# Designing a minibinder against a bacterial four-helix bundle protein

The site on this bacterial four-helix bundle protein posed a problem of mixed chemistry. Aromatic and aliphatic side chains lay among arginines and lysines, on a surface that was part helix and part loop. A binder had to cover the greasy groups while leaving the charged and polar ones with partners or access to water. All structures and binding changes described here were computed, and none was measured.

Target sequence: MSTFNDYRNLEVWQRAMGIAKEIYCLTKSFPPSELYGLTSQMRRATVSIPANIAEGWGRRYTAEFIRFLRQANGSRTELETHLLLSAKIGLSKQERIQPLLTELHILGKRLLRLERTLKQKKNS

Starting binder, 87 residues: MSAEAKELIRLVKSGLDELRVMIRNGASLSEIEMKFDAIQALGNRYFQLRNDDDDDDDDDDDDDDADDKAIALLFWVRDLFFGAKKQ

The two are predicted to dock like this:
């Protein structure tokens, strides 16, 4: 059972990990009053994205993988919302979060296209 | 995308078709597992090749479509393989 679980080669996983790294860097600068607020919520959402991709990759069936990709996309939009809010309330600067918003958008397009391709199964 | 990467996708697709025929014709579980493992190795080789060549963000839709196709083929192989084992 050695080879089909190598999710680390997937571009969507690699992109999600890069985003997570940047979220941890960004939230390091948030005040301690946010430790159990946006800092916690953003970190949880961002780690959930690659975790769901990896878990889905480890499943046996296409339908399971699609469900986990949808969960990953849900966490992506949750994180996007937290990023936008962080700028709106002054925790982040718009120019600092803009590259992250761009990466989240690219990831979203790639997750959706992958789901569409998986759904084009001809015979099962 | 290199000619090598395109050939690997073709081999994975051919492997899926062959596995389907093997199962229909009553191949042993051992034979089916060997074929499944060979197809998985081709898929893993594809992704290693793609990662080694270029990790930069780009808008080349052919490469992105190829990756999605490879992923889908490997999962359709899983559907077939694990469906056969469940019988």

Each mutant was built on the incumbent, the best design up to that point, and compared with it. Edits always refer to the binder.

## Mutant 1: F36L, Q40R, F82M

In the binder's second helix, Phe36 had no steady contact and Gln40 lay against target Phe4. Phe82, in the third helix, rested on target Arg60 and Tyr61. The substitutions sharply reduced predicted affinity. No reliable pose emerged. Losing a ring beside Tyr61 may have mattered, but the edits could not be separated.

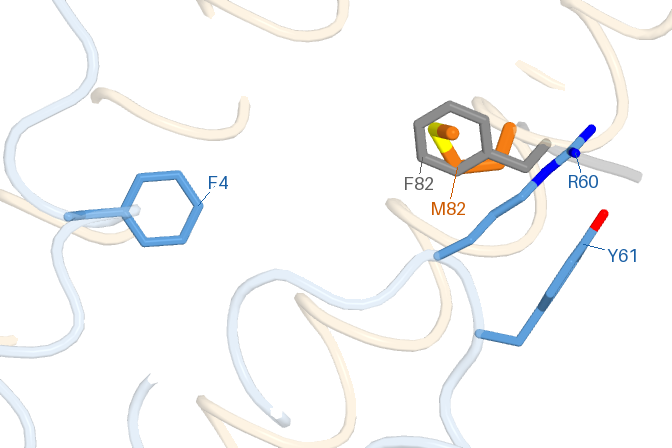
F82M near target Phe4, Arg60 and Tyr61, with the old side chain gray, the new one orange and target residues blue. Here and below, any dashes link polar atoms that lie close in one sampled model; the discussion ignores those that don't recur across predictions.

## Mutant 2: R20W, A41S, F47L

Arg20, in the first helix, touched target Asn123. In the second, Ala41 had no regular partner and Phe47 met target Asn9. With these edits in place, modelled binding was far weaker than for the incumbent. The binder found no dependable position, leaving the cause open.

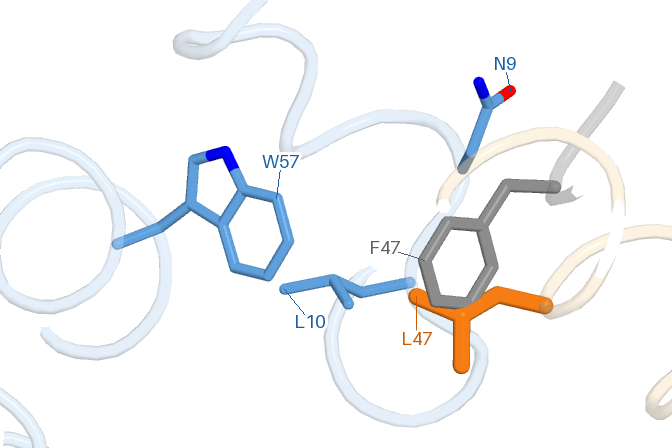
F47L beside target Asn9, Leu10 and Trp57.

## Mutant 3: N44S, K69A, F82T

Binder Asn44 grazed target Thr3, Phe4 and Asp6, Lys69 brushed target Thr117, and Phe82 covered target Arg60 and Tyr61. Engineered into the incumbent, the mutations greatly loosened predicted binding. The complex could not be placed with confidence. Phe82 had the most contact to lose, and a small threonine would replace little of its surface.

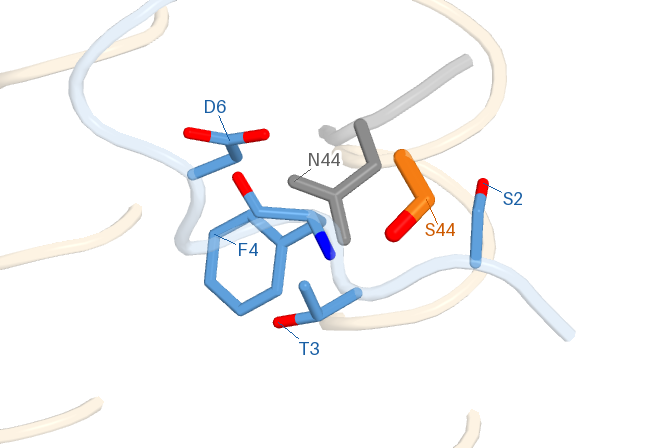
N44S near target Ser2, Thr3, Phe4 and Asp6.

## Mutant 4: N51A, D58P, D64I

Binder Asn51 hydrogen-bonded to target Asn9, while Asp58, in a loop, had no steady partner. Asp64, in the third helix, formed salt bridges with target Arg110 and Arg113 but sat close to the like charge of target Glu11. On a quick pass, the edits seemed to help computed binding, and this mutant became the incumbent.

Ile64 lay against both arginines, while Ala51 only brushed Asn9 and Pro58 grazed Arg110. Binder Asp61 gained a salt bridge and a backbone hydrogen bond with Arg113, and binder Asp68 lost its bridge to that residue. Isoleucine may have relieved repulsion from Glu11 while covering the arginines' hydrocarbon stems, though no edit was tested alone.

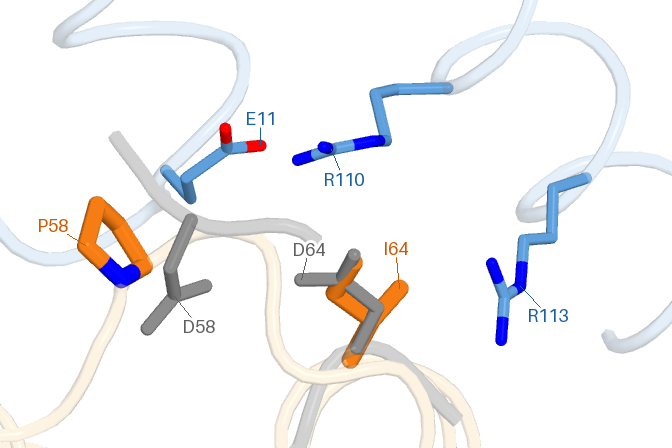
D64I and D58P with target Glu11, Arg110 and Arg113.

## Mutant 5: D37Q, N44L

Binder Asp37 lay against target Met1 and Ser2 and hydrogen-bonded to the Ser2 backbone. Asn44 barely reached target Thr3 and Phe4. The substitutions cut predicted affinity severely. No trustworthy pose remained. A short carboxylate may have suited the target's amino terminus better than a longer, neutral amide.

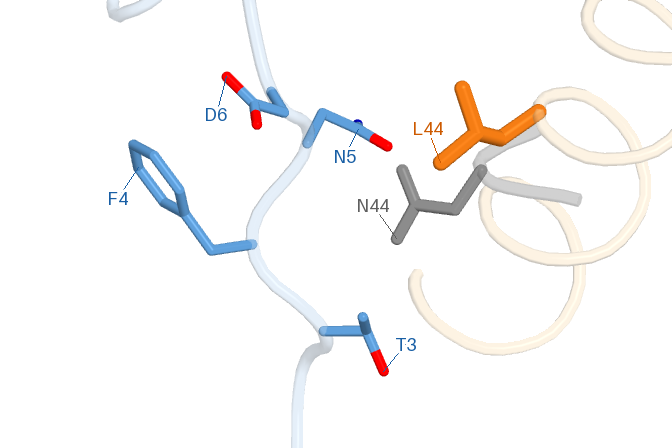
N44L, laid onto the earlier pose, near target Thr3, Phe4, Asn5 and Asp6.

## Mutant 6: D37E, L74K, R78W

Binder Asp37 held target Met1 and Ser2, and Leu74 skimmed target Trp57. Arg78, in the third helix, hydrogen-bonded to the backbone of target Trp57 and Arg59 and leaned on Arg60. With these edits, binding was expected to be much weaker than the incumbent's. The placement was uncertain. A rigid indole probably could not reach the backbone carbonyls as arginine had, although either other edit could also have hurt.

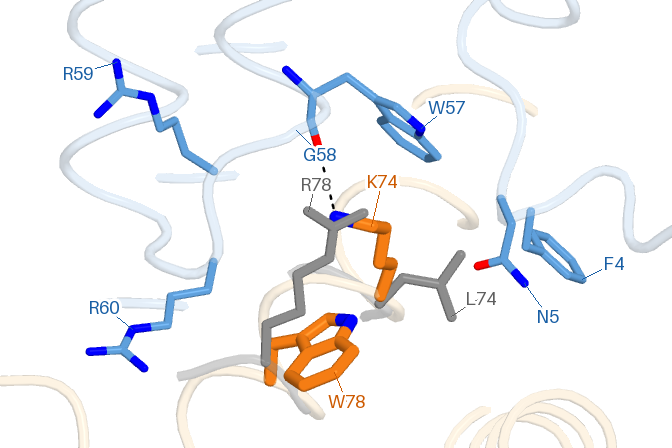
R78W and L74K near target Trp57, Gly58, Arg59 and Arg60.

## Mutant 7: D59T, F75L

Binder loop residue Asp59 formed salt bridges with target Arg15 and Arg110. Phe75, in the third helix, nestled among target Trp57, Tyr61, Thr62 and Phe65, with a backbone hydrogen bond to Thr62. Introduced into the incumbent, the mutations drastically loosened modelled binding. No convincing complex formed. Losing the charge or underfilling the aromatic cluster could each have accounted for this.

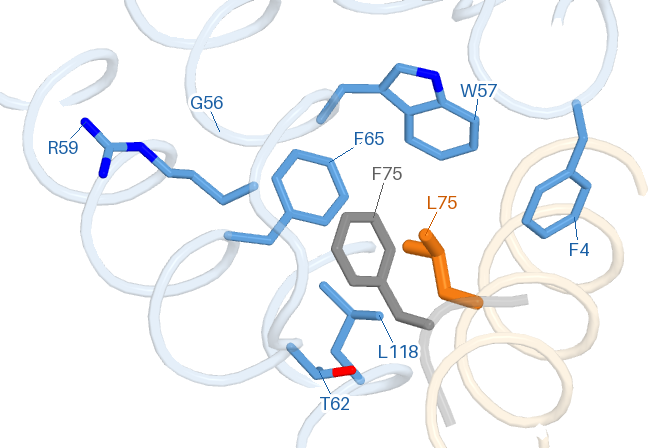
F75L among target Trp57, Thr62, Phe65 and Leu118.

## Mutant 8: R78Y, D79S, K86R

Binder Arg78 bonded to the backbone of target Trp57 and Arg59. Asp79 hydrogen-bonded to both backbone and side chain of target Thr62 and paired with target Lys121, while Lys86 grazed target Tyr61. At first look, the edits seemed to hurt predicted binding badly. The pose was unreliable, plausibly because neighbouring polar anchors had been replaced together.

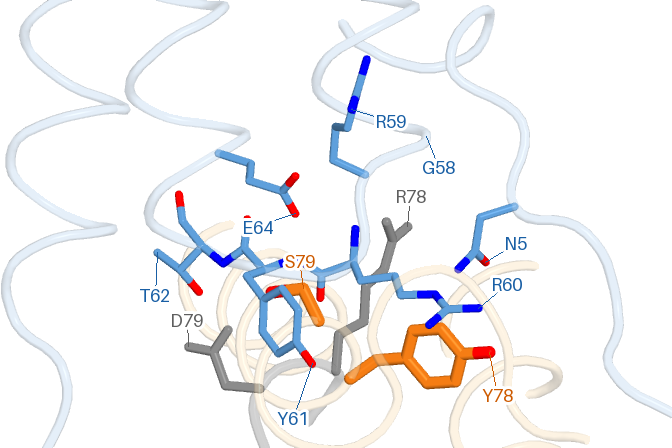
R78Y and D79S, laid onto the earlier pose, near target Arg59, Arg60, Tyr61 and Thr62.

## Mutant 9: D79Y, F82M

Binder Asp79 linked target Thr62 and Lys121. Phe82 rested on target Arg60 and Tyr61, with a backbone hydrogen bond to the latter. The substitutions greatly reduced computed affinity.

Tyr79 lay against Arg60 and Tyr61 instead of its predecessor's partners, and Met82 had no lasting contact. Binder Asp59, Ile71 and Ala72 lost their respective contacts with target Arg110, Trp57 and Thr117. Binder Asp67 and Lys86 also came near like charges, target Glu11 and Arg60. The new ring apparently could not make up for the lost polar bonds and Phe82.

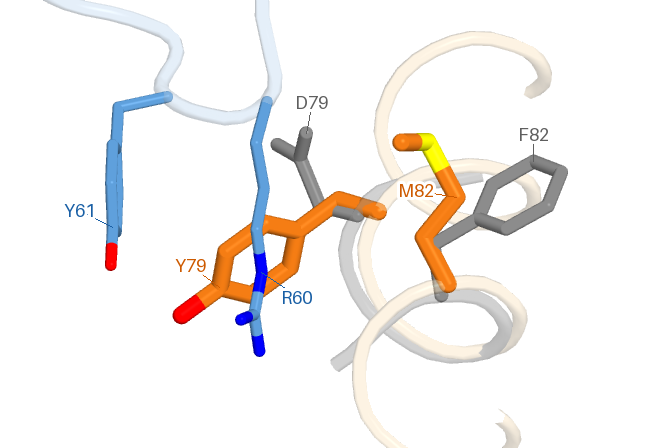
D79Y and F82M with target Arg60 and Tyr61, the old binder laid onto the new pose.

## Mutant 10: K13E, I71A

Lys13, in the binder's first helix, had no steady contact. Ile71, in the third, sat against target Leu10, Trp57, Phe65 and Leu114. With both edits in place, predicted binding was weaker than for the incumbent.

Glu13 stayed clear of the target, and Ala71 only grazed Leu10 and Trp57. Binder Phe75 and Trp76 lost hydrogen bonds to target Thr62 and Leu118, though new contacts appeared at target Asn5 and Leu114. The likeliest cause was a hydrophobic hollow that a methyl group could not fill.

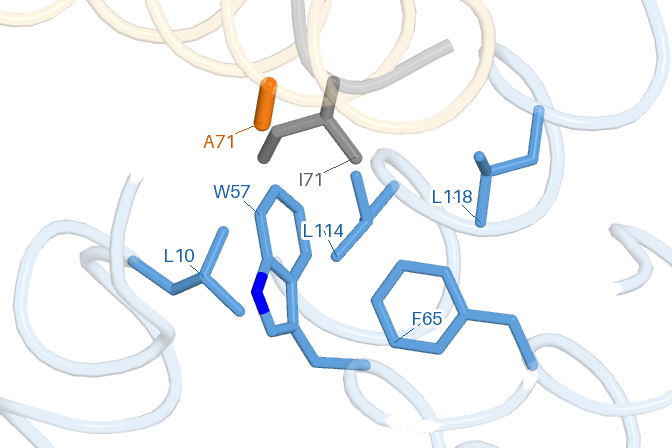
I71A among target Leu10, Trp57, Phe65 and Leu114.

## Mutant 11: F47N, I64E

Binder Phe47 lightly touched target Asn9, Leu10 and Trp57, and Ile64 lay along target Arg110 and Arg113. Built into the incumbent, the mutations loosened predicted binding severely. No pose could be trusted. Glutamate may have revived the repulsion from target Glu11, but the starting design had held a pose with an acid there, so losing Phe47 was also suspect.

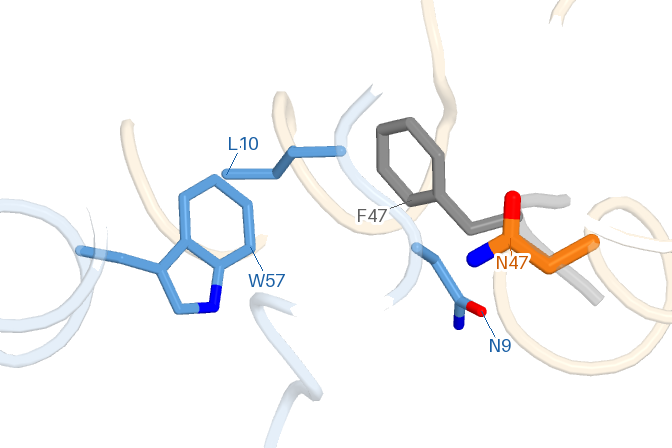
F47N, laid onto the earlier pose, beside target Asn9, Leu10 and Trp57.

## Mutant 12: A72K, F82L

In the binder's third helix, Ala72 fitted against target Thr117 and Leu118, and Phe82 against target Arg60 and Tyr61. A quick pass suggested that the edits did great harm to modelled binding. The binder had no well-defined position. Lysine may have crowded a spot sized for alanine, and leucine lacked the flat face of a ring.

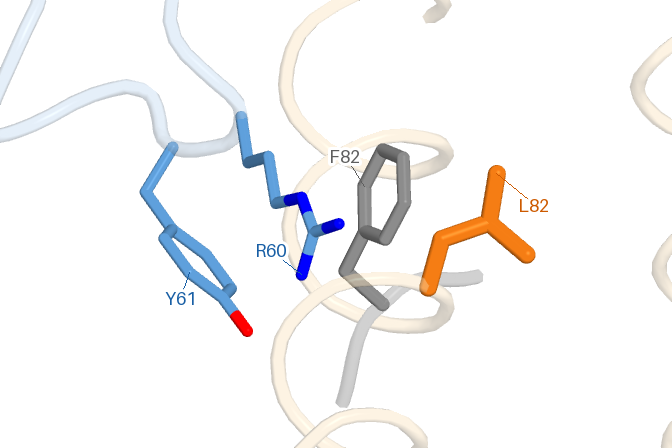
F82L, laid onto the earlier pose, beside target Arg60 and Tyr61.

## Mutant 13: N44R, G83D

Binder Asn44 grazed target Thr3 and Phe4, and Gly83, in the third helix, barely met target Tyr61. The substitutions enhanced predicted affinity, and this mutant became the incumbent, retaining the edits of mutant 4. Arg44 only brushed Thr3 and Asp83 only brushed Tyr61, so the contacts did not explain the gain.

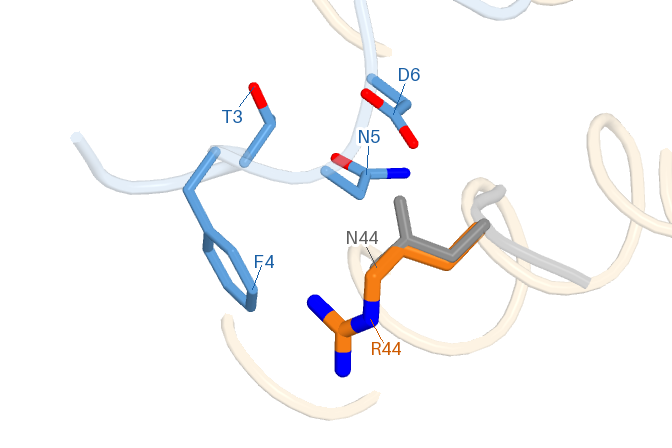
N44R near target Thr3, Phe4, Asn5 and Asp6.

## Mutant 14: R78K, F82Y

Binder Arg78 bonded to the backbone of target Trp57 and Arg59 and touched Arg60, while Phe82 covered target Arg60 and Tyr61. With these edits in place, computed binding was about the same as for the incumbent, which was kept.

Lys78 and Tyr82 reproduced those contacts. This suggested that the needs were a long, positive hydrogen-bond donor at 78 and an aromatic ring at 82, in line with the earlier mutants that had lacked one or the other.

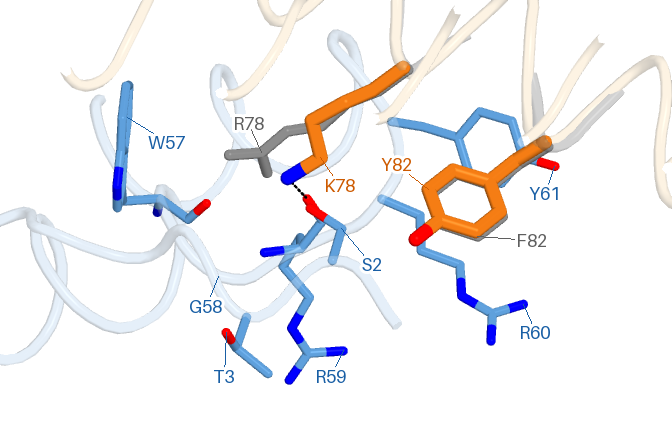
R78K and F82Y with target Trp57, Arg59, Arg60 and Tyr61.

## Mutant 15: R20N, D79W

Binder Arg20 skimmed target Lys122, Asn123 and Ser124. Asp79 hydrogen-bonded to target Thr62 and formed a salt bridge with Lys121. Engineered into the incumbent, the mutations greatly loosened expected binding. No credible pose was found. Tryptophan, bulky and uncharged, was the likelier cause, since it could not do the work of a carboxylate.

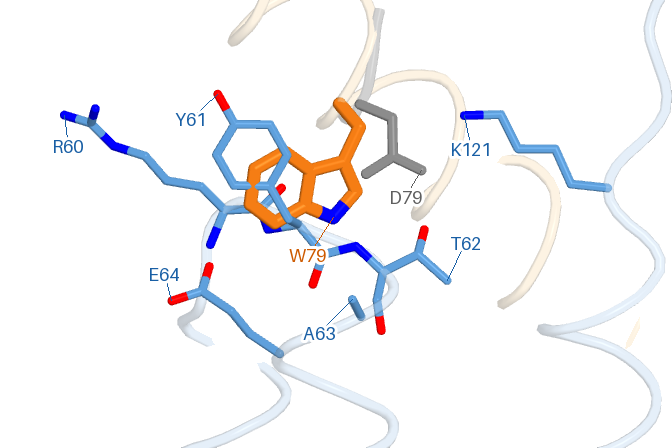
D79W, laid onto the earlier pose, near target Arg60, Tyr61, Thr62 and Lys121.

## Mutant 16: I64S, W76R, R78D

Binder Ile64 covered target Arg110 and Arg113, and Arg78 held the backbone of target Trp57 and Arg59. Trp76, in the third helix, lay across target Leu118, Gln120 and Lys121 and hydrogen-bonded to the Leu118 backbone. On first inspection, the edits seemed to hurt predicted binding heavily.

Ser64 hydrogen-bonded to target Glu11 and Arg113, Arg76 bonded to the Gln120 backbone, and Asp78 barely reached target Arg60. Binder Asp68 took over the Arg113 salt bridge from Asp61, and binder Phe75 lost its bond to target Thr62. The new polar contacts apparently fell short of replacing the lost packing and backbone bonds.

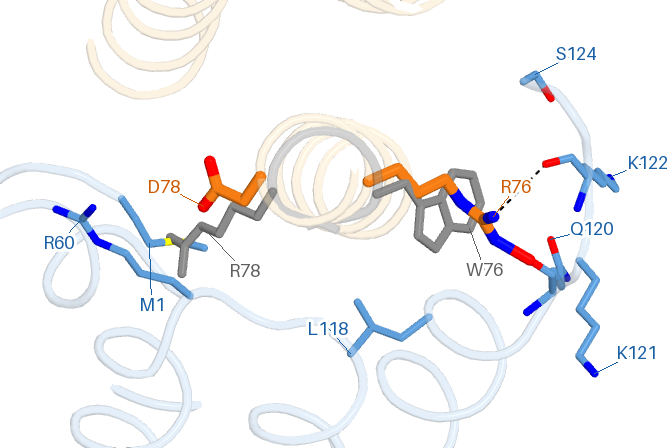
W76R and R78D near target Arg60, Leu118, Gln120 and Lys121.

## Mutant 17: D17M, D61L, D79A

Asp17, in the binder's first helix, had no regular partner. Asp61 held target Arg113 through a salt bridge and a backbone hydrogen bond, and Asp79 linked target Thr62 and Lys121. The substitutions reduced modelled affinity by a wide margin.

The pose shifted. Met17 remained free, Leu61 grazed Arg113 and Ala79 grazed target Arg60. Binder Ala72 left target Thr117 and Leu118, while binder Trp76 bonded to Thr62 and Asp83 paired with Arg60. Removing acids from both ends of the contact surface probably let the helix slip.

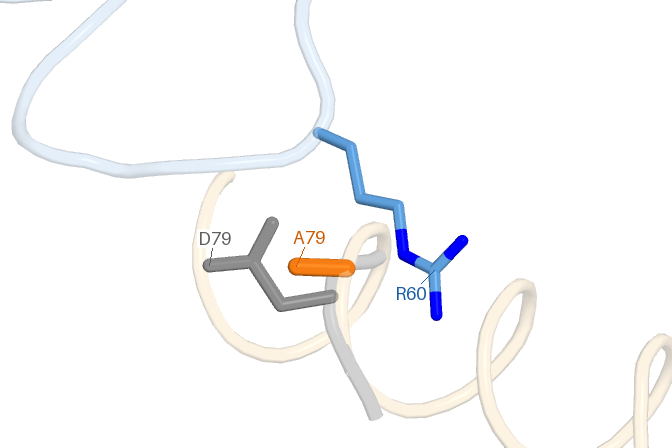
D79A near target Arg60, the old binder laid onto the new pose.

## Mutant 18: R44D, A66D, W76E

Binder Arg44 brushed target Thr3, and Ala66 had no steady contact. Trp76 spanned target Leu118, Gln120 and Lys121, bonding to the Leu118 backbone. With these edits, predicted binding was weaker than the incumbent's.

Asp44 hydrogen-bonded to target Asn5, Asp66 found no partner, and Glu76 touched only Lys121. Binder Phe75 lost its backbone bond to target Thr62. Like arginine before it, glutamate probably could not supply the indole's broad surface and its bond to Leu118.

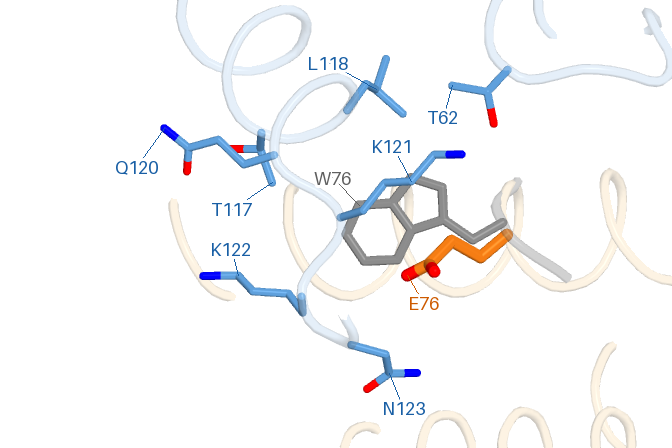
W76E near target Leu118, Gln120 and Lys121.

## Mutant 19: D17P, P58M

Binder Asp17 made no lasting contact, and Pro58, in the loop, barely met target Arg110. Engineered into the incumbent, the mutations roughly preserved computed binding and were not carried forward.

Neither new residue held the target steadily. Binder Phe47 and Ala51 settled against target Leu10 and Asn9, respectively, while binder Asp59 lost its bridge to Arg110. Both edited positions seemed peripheral to the interface.

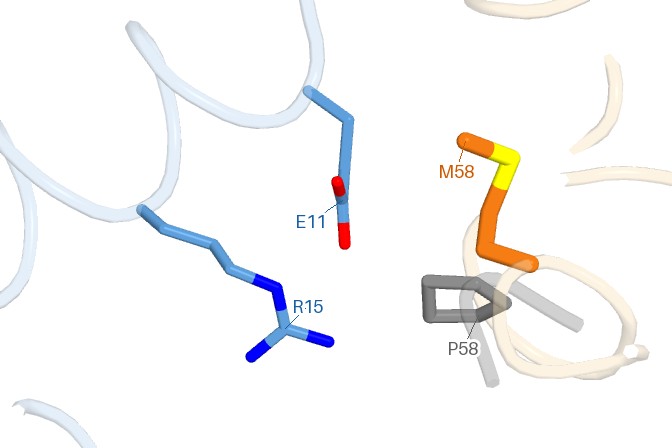
P58M near target Glu11 and Arg15.

## What the predictions favored

The best design overall was mutant 13, carrying N44R, N51A, D58P, D64I and G83D. It was predicted to bind better than the starting design, through a confidently modelled interface.

Final binder: MSAEAKELIRLVKSGLDELRVMIRNGASLSEIEMKFDAIQALGRRYFQLRADDDDDDPDDDDDIDADDKAIALLFWVRDLFFDAKKQ

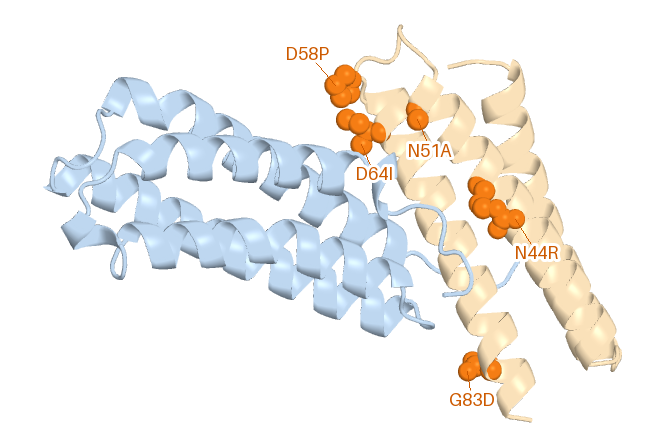
The final complex, with the target pale blue, the binder pale orange and side chains that differ from the start as orange spheres.

Every mutant combined edits, so the preferences at single positions remained inferences. The binder's third helix carried most of the interface. At its centre, the predictions favored a bulky aliphatic residue at 71 against target Leu10, Trp57 and Leu114, a small one at 72, and phenylalanine at 75 in the aromatic cluster. Tryptophan at 76 suited target Leu118 through both packing and a backbone hydrogen bond.

Along the target loop from Arg59 to Tyr61 and its flanking residues, they favored arginine or lysine at 78 for the backbone, aspartate at 79 for Thr62 and Lys121, and phenylalanine or tyrosine at 82. The target's Arg15, Arg110 and Arg113 were served by binder aspartates at 59, 61 and 65, with neutral isoleucine at 64, where an acid had sat close to Glu11. In the second helix, mutants that replaced Asp37 or Phe47 all fared badly.

The predictions argued against shrinking residue 71 or 75, enlarging 72, putting a charge at 76, removing the positive charge at 78 or the acid at 79, and giving up the ring at 82.